# Designing a minibinder against the UPF0127 protein PYRAB11210

The target is the UPF0127 protein PYRAB11210 from Pyrococcus abyssi: MGVIINESKSVKWEGKVEIADNFIKRAFGFMLRNPGHALIFILPFETRFNATIHGFFMLKSIDVIFLDSEKTVVDVTTLRPWRIYVPKKAAKYVIEGPVGLRKVLKVEVGDKVEWIT

The starting minibinder has 93 residues: DDDEEESRELRTKRRTLRIEARQVGDRVIIDARVTIKSPDGKEKVGNWRMVIDENGVRWEMTGDISKEELRQFIRDPKELQREAEREERERRQ

The two are predicted to dock like this:
């Protein structure tokens, strides 16, 4: 179990937090899995095009939060199955989770986000 | 270690969708294999390959399944999952 915290707004989301710290885990994401927990991608460096996310083989839409290397939110979206999304700015971390995650966390661009697994 | 791989699968009595991902250098290759069984026991197999690299995302489809059948099947894994869940409930009756 874990927690995701929007430090800028003092709100949190509690639930399972999984880390995807290798290339294959990041590529797979929520493919063929119900998005009932948070999945955090750690990229090897801050990047825009290699932080692109895809919804191929996804079962449900997901909320996605993109963070730069200082864990500041640079983009937020909801990804539908069979869509591709390129973040508006380079990211180092990508948080994927159930629809509603971005609302619970009240995330906006510029917020600071941390997590505990 | 650049040759990591992982797989996931949805399976029913009549249909299987299996995806496998592997990393080769800077490239991720995702192979989706679709198997469809006819009532007469014959199988059709289709393959969809997605390659993700610095040039973007590319697709390739091959196999015994028509392009339309494969596209229809791959576009809705949620329907396959519902079918699998229904079959599981029926087995428990």
């Amino acid at each position: 179990m874990g927690v995701i915290i929007n430090e800028s707004k003092s709100v949190k989301w509690e639930g399972k937090v999984e880390i995807a710290d290798n290339f294959i885990k990041r590529a797979f994401g929520f493919m063929l899995r119900n998005p009932g927990h948070a999945l955090i991608f750690i990229l090897p460096f801050e990047t825009r095009f290699n932080a692109t996310i895809h919804g191929f083989f996804m079962l449900k839409s997901i909320d996605v939060i993109f963070l730069d290397s200082e864990k500041t939110v640079v983009d937020v979206t909801t990804l539908r199955p069979w869509r591709i999304y390129v973040p508006k700015k380079a990211a180092k971390y990508v948080i994927e989770g159930p629809v509603g995650l971005r609302k619970v966390l009240k995330v906006e661009v510029g917020d600071k986000v941390e997590w505990i697994t | 270690d650049d040759d990591e791989e992982e797989s996931r699968e949805l399976r029913t009595k009549r249909r299987t969708l299996r995806i496998e991902a592997r990393q080769v250098g800077d490239r991720v290759i995702i192979d989706a294999r679709v198997t469809i069984k006819s009532p007469d026991g014959k199988e059709k197999v289709g393959n969809w390959r997605m390659v993700i690299d610095e040039n973007g995302v590319r697709w390739e489809m091959t196999g015994d399944i028509s392009k339309e059948e494969l596209r229809q099947f791959i576009r809705d894994p949620k329907e396959l999952q519902r079918e699998a869940e229904r079959e599981e409930r029926e087995r428990r009756q």

Everything said here about structures, contacts and binding comes from computational prediction, with nothing measured.

The target site is largely hydrophobic. A helix presents F23, I24, A27 and F28, followed by a loop running from G29 to N34. Other loops contribute H54, F56, F57, L59, K60 and W82. The binder meets this surface with five strands and two helices. Each design is compared with the parent sequence, meaning the best one so far.

## The binder's strands and the hydrophobic patch

Does I30A with R75K hurt or help binding? Neither, by prediction. On binder strand 3, I30 rests against target M31, whereas alanine only grazes target F28. On helix 1, K75 lacks the backbone hydrogen bond that R75 makes to target W82. Binder M50 picks up target M31, which may compensate. The parent sequence stays.

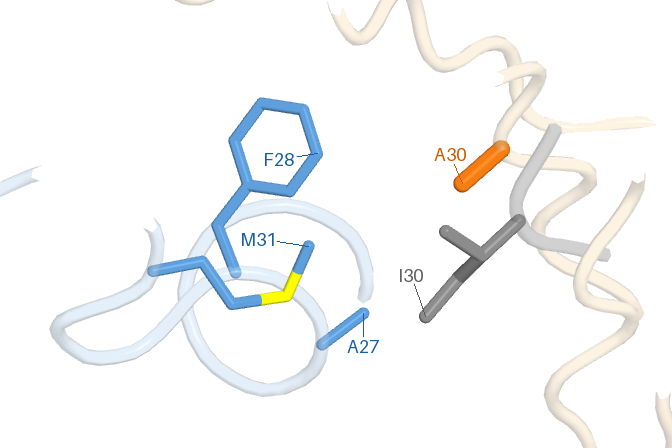
Binder mutation I30A is shown near target A27, F28 and M31, with the old side chain gray, the new one orange and target residues blue. Only one of the repeated predictions is pictured each time, with dashes for its possible hydrogen bonds; some don't hold up in repeat predictions, and the text doesn't count them.

What consequence does A32L with R75L have? Predicted binding becomes weaker. In the parent sequence, A32 on strand 3 sits against target F57, and R75 bonds through the backbone to target W82. The new complex cannot be modelled reliably. Leucine may crowd the aromatic ring, but neither mutation is tested alone, and both are dropped.

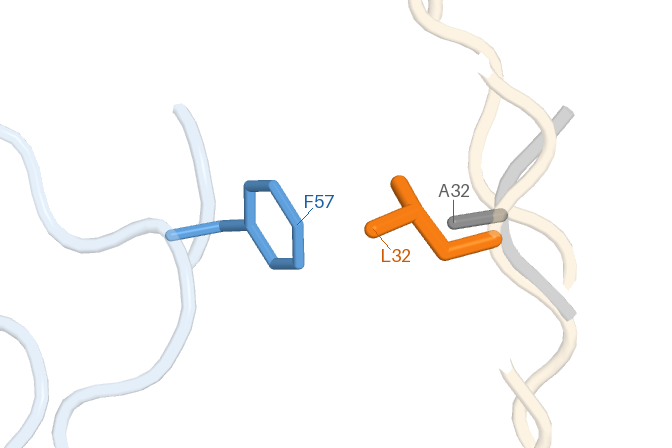
Binder mutation A32L is shown beside target F57.

Does I19V make the binder bind better? No, predicted binding stays about the same. On strand 2, I19 touches target F28, M31, L32 and F57. Valine, one carbon smaller, keeps all but M31, which apparently covers this greasy patch well enough. I19 remains.

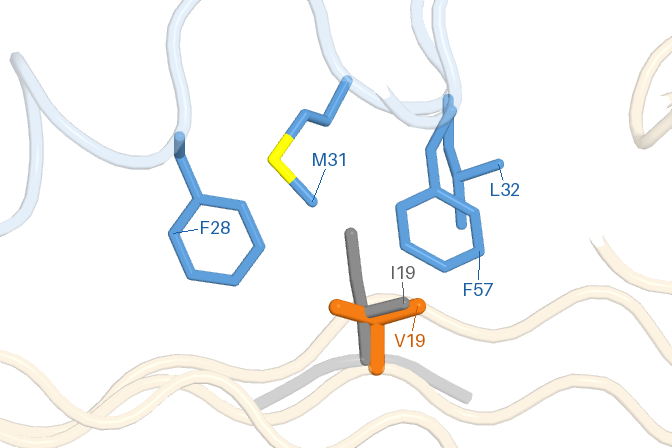
Binder mutation I19V is shown among target F28, M31, L32 and F57.

What verdict would you give A32M with I52V? Slightly unfavourable; predicted binding dips. Before the mutations, binder A32 meets target F57, and I52 on strand 4 brushes target H54. No dependable pose emerges afterwards. A second bulky replacement at binder position 32 again suggests limited room, though I52V could contribute. Neither is kept.

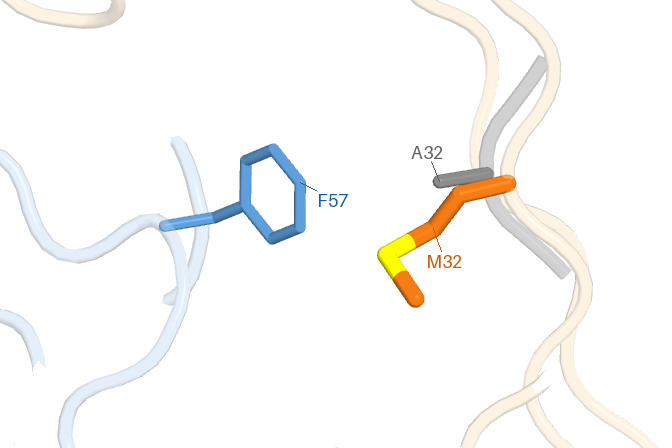
Binder mutation A32M is shown beside target F57.

Which direction does binding move with R8I and L10I? Nowhere; the prediction stays flat. On strand 1, R8 lies against target F28 and R33 and hydrogen bonds to the backbone of G29 and M31. I8 keeps only target F28, while I10 loosens the contact L10 has with target L32. New packing by binder W48, M50 and V57 may offset these losses. The parent sequence is unchanged.

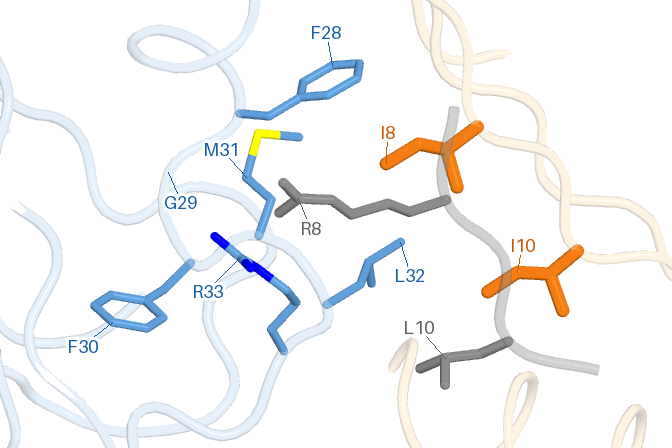
Binder mutations R8I and L10I are shown along target residues F28 to R33.

## Around the target's H54, F56 and W82

Plainly put, does W59A with I74W help or harm? It helps predicted binding, and this design becomes the parent sequence. On helix 1, I74 touches target F57 and W82. Tryptophan keeps both, reaches target L32 and L59, and hydrogen bonds to the M58 backbone. On strand 5, A59 still touches target F56, as W59 does. The large ring at binder position 74 looks suited to this broad patch, but removing bulk at 59 could matter as much.

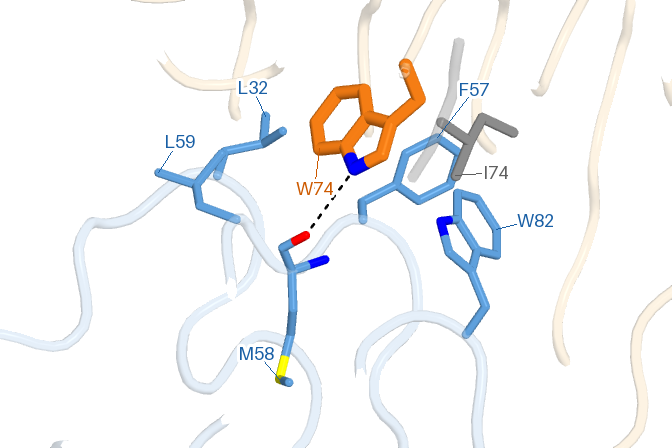
Binder mutation I74W is shown with target L32, F57, M58, L59 and W82, the old binder laid onto the new pose.

Would you say M50L hurts or helps? It hurts predicted binding, so M50 stays. Both side chains on strand 4 touch target H54 and F56, although binder L10 loses target L32 elsewhere. The local contacts do not explain the drop. Flexible, unbranched methionine may simply fit against these rings better than leucine.

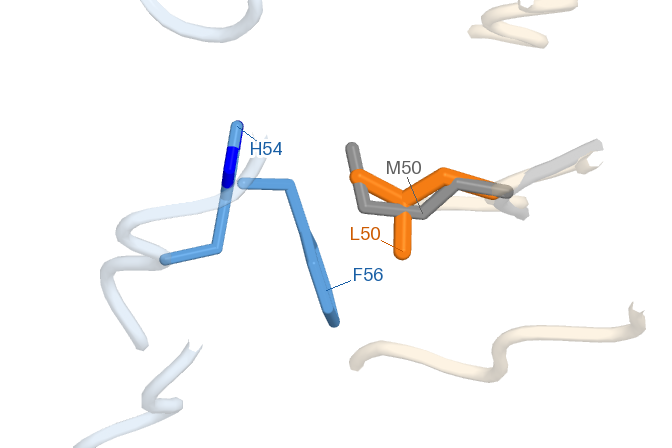
Binder mutation M50L is shown with target H54 and F56.

What happens to binding with I30Q and V57F? It is predicted to become slightly stronger, and both mutations carry forward. Binder Q30 trades packing against target A27 and M31 for hydrogen bonds to the A27 backbone and H54. On strand 5, V57 touches target T52 and I84, while phenylalanine touches target H54, F56 and I84. Either the polar bonds or the aromatic packing could supply the small gain.

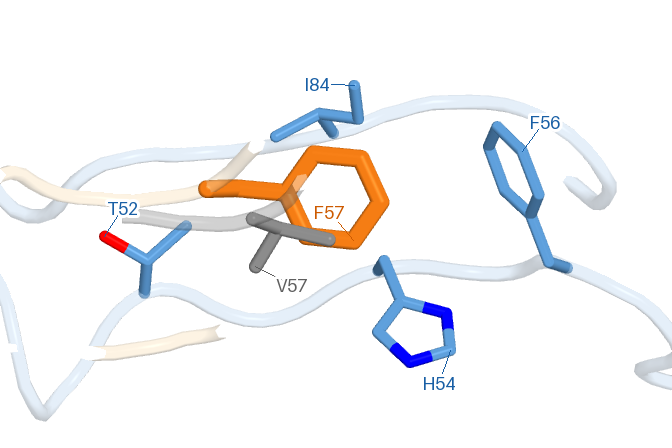
Binder mutation V57F is shown with target T52, H54, F56 and I84.

## Around the target's N50 and A27

Does S7T with E54K improve binding? No, it is computed to stay about level. On strand 1, serine and threonine alike only skim target F28. Binder loop residue E54 has little contact with target F49 and N50, while K54 makes a backbone hydrogen bond to N50. That bond brings no evident benefit, and neither mutation is adopted.

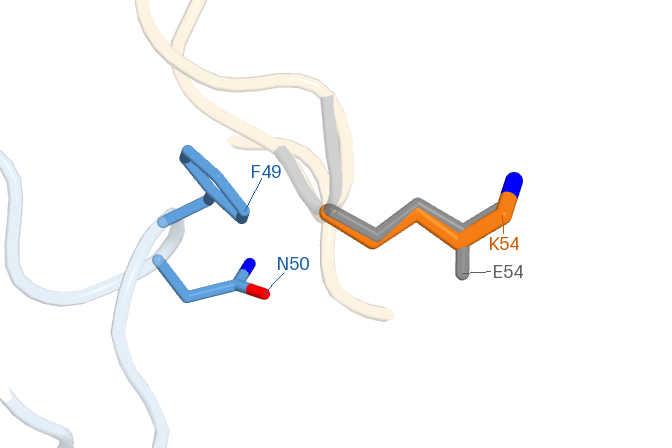
Binder mutation E54K is shown near target F49 and N50.

What is the verdict on S7T with Q30V? Unfavourable; predicted binding goes down, and the parent sequence stands. Binder position 7 remains at the fringe of the interface. V30 gives up glutamine's hydrogen bonds to target A27 and H54 and hardly reaches A27 and M31. Losing those bonds without gaining firm packing plausibly costs binding in this particular background.

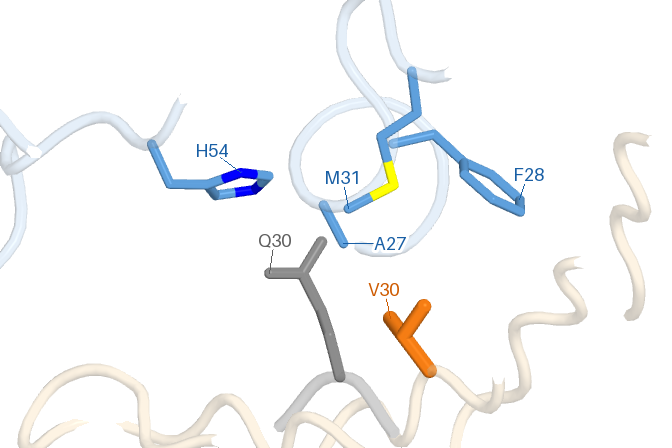
Binder mutation Q30V is shown with target A27, F28, M31 and H54.

Which way does binding move with S7T, M50L, E54K and F57V together? Downward, in the prediction, so the set is discarded. Binder M50 here touches target F56 and F57, and leucine keeps only F56. Valine at binder position 57 retains target I84 but loses H54 and F56. Binder positions 7 and 54 stay marginal. M50L is a reasonable suspect, since it also lowers predicted binding alone.

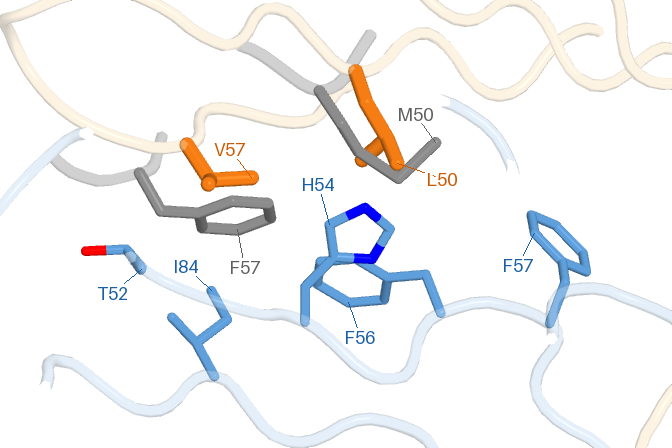
Binder mutations F57V and M50L are shown with target T52, H54, F56, F57 and I84.

Do I19L, Q30V, E54K and K78E together help or harm? They help predicted binding, and all four enter the parent sequence. Binder L19 keeps isoleucine's partners, V30 again loses glutamine's hydrogen bonds, and K54 gains a backbone bond to target N50. On helix 2, K78 hydrogen bonds to target N34 but lies near the positive K60, whereas E78 rests against that lysine. Replacing repulsion with opposite charges is an attractive explanation, though no design isolates it.

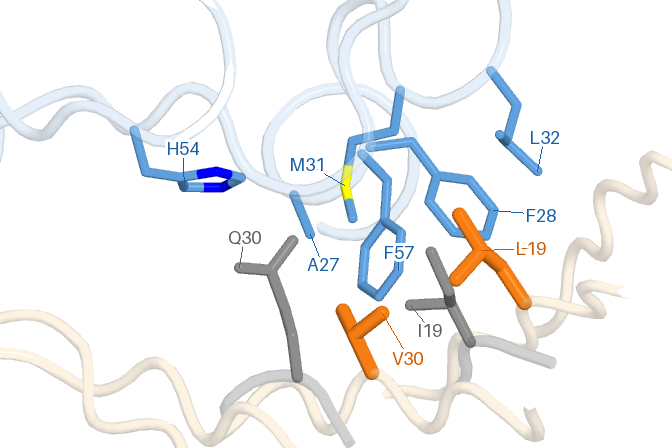
Binder mutations I19L and Q30V are shown with target A27, F28, M31, L32, H54 and F57.

## The target loops around L32, T52 and L59

Does W74F hurt or help? Neither; predicted binding is about level, and W74 stays. Phenylalanine keeps target F57 and W82 but gives up L32, L59 and the bond to the M58 backbone, while binder R71 gains contact with target W82. Tryptophan's extra contacts therefore seem dispensable here.

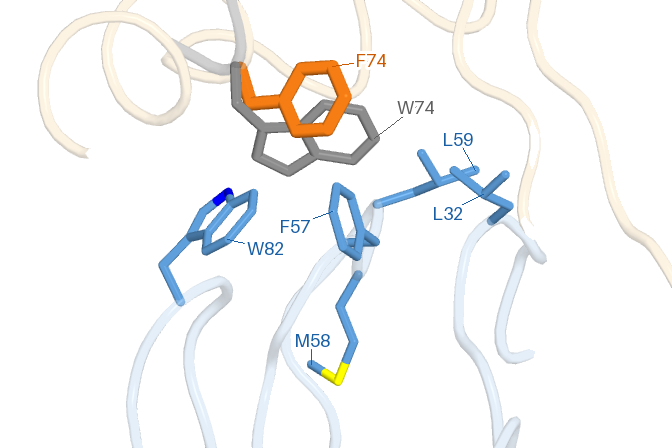
Binder mutation W74F is shown with target L32, F57, M58, L59 and W82.

What consequence does R8I have on its own? Predicted binding becomes far weaker, so R8 is retained. Isoleucine still touches target F28 and L32, but it loses R33, and its side chain cannot hydrogen bond to the G29 and M31 backbone. Arginine probably anchors that loop despite the nearby positive charge of target R33. The same mutation is tolerated alongside L10I in the starting binder, so its cost appears to depend on the surrounding sequence.

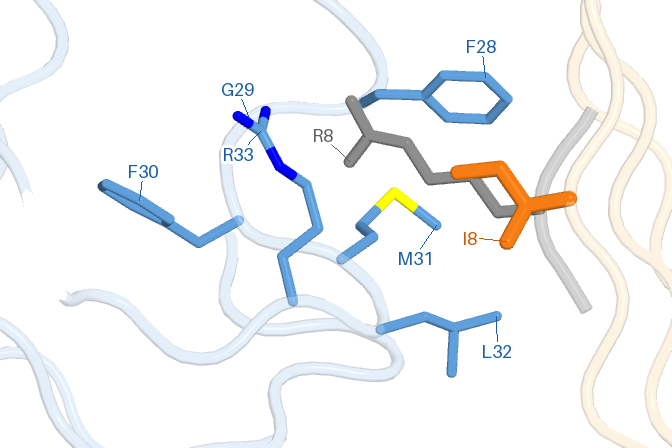
Binder mutation R8I is shown along target residues F28 to R33.

Does V30I with W74V make binding better? No, the prediction hardly changes, and neither is kept. Binder I30 firms up valine's faint contacts with target A27, F28 and M31. V74 loses target L32, L59 and M58, but holds F57 and W82 and adds a backbone hydrogen bond to W82. The mutations may offset each other, or covering those two aromatic residues may be enough.

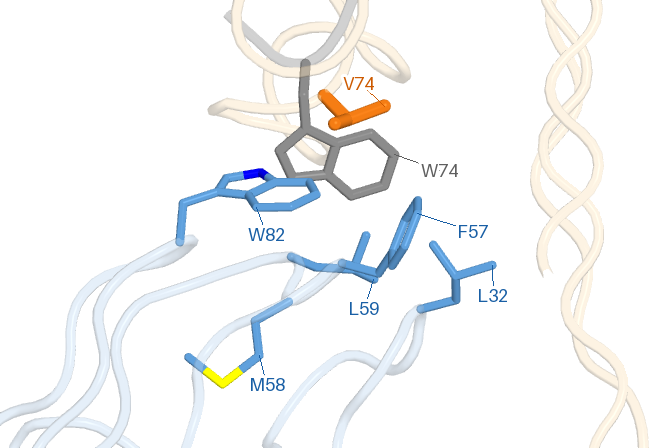
Binder mutation W74V is shown with target L32, F57, M58, L59 and W82.

How would you judge F57V alone? Slightly favourable; predicted binding edges up, and the mutation is kept. Binder F57 touches target T52, I53, H54, F56 and I84, while valine touches only T52. The lost contacts do not account for a gain. The result does suggest that the earlier benefit of I30Q with V57F comes from glutamine or depends on that pairing.

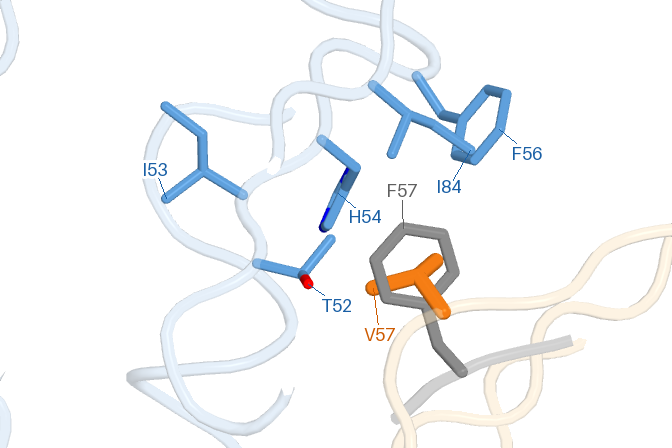
Binder mutation F57V is shown with target T52, I53, H54, F56 and I84.

Which direction does binding take with P77F? Sharply downward, by prediction, so P77 stays. This proline on helix 2 sits against target L59, and the mutant yields no trustworthy pose from which to read contacts. Phenylalanine may be too large here, or proline's rigidity may help position the binder's helices.

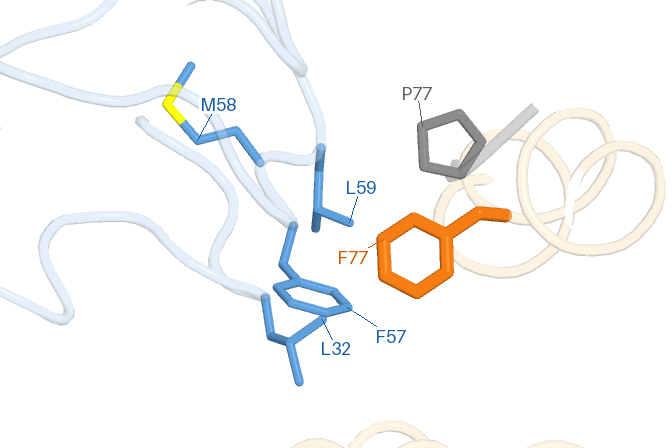
Binder mutation P77F is shown with target L32, F57, M58 and L59.

## The whole interface

The best design carries I19L, I30V, E54K, W59A, I74W and K78E, with position 57 back at its original valine. It is predicted to bind far better than the starting binder, and its modelled interface is moderately confident.

Its sequence is: DDDEEESRELRTKRRTLRLEARQVGDRVIVDARVTIKSPDGKEKVGNWRMVIDKNGVRAEMTGDISKEELRQFWRDPEELQREAEREERERRQ

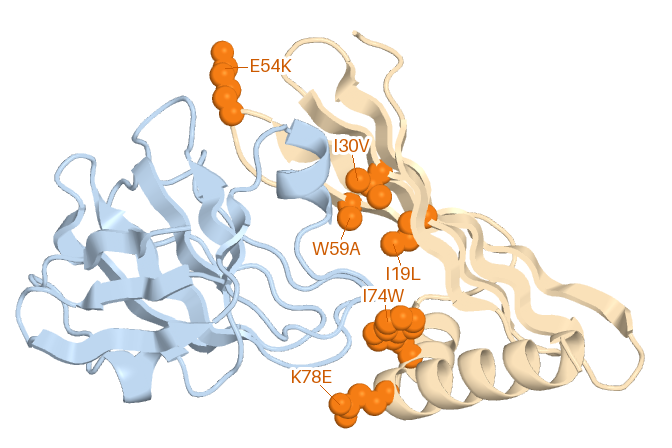
The final complex is shown with the target pale blue, the binder pale orange and side chains that differ from the start as orange spheres.

The predictions favor a hydrophobic binder face over target F28, M31, L32, F56 and F57, supplied by residues including L17, L19, W48 and M50. Single mutations give the clearest support to three binder residues: arginine at 8 bonding to the target's loop backbone, methionine at 50 against target H54 and F56, and proline at 77 beside target L59.

At binder position 74, they favor a hydrophobic side chain covering target F57 and W82, though it need not be tryptophan. Alanine at 59 and glutamate at 78, which forms a salt bridge with target K60 in the final model, belong to improved designs but are never tested alone. Position 19 accepts several aliphatic side chains, while preferences at 30 and 57 appear to depend on the rest of the sequence.

The predictions argue against R8I in the improved binder, against M50L and P77F and, less certainly, against bulk at binder position 32. They do not consistently reward a larger side chain for touching more of the target.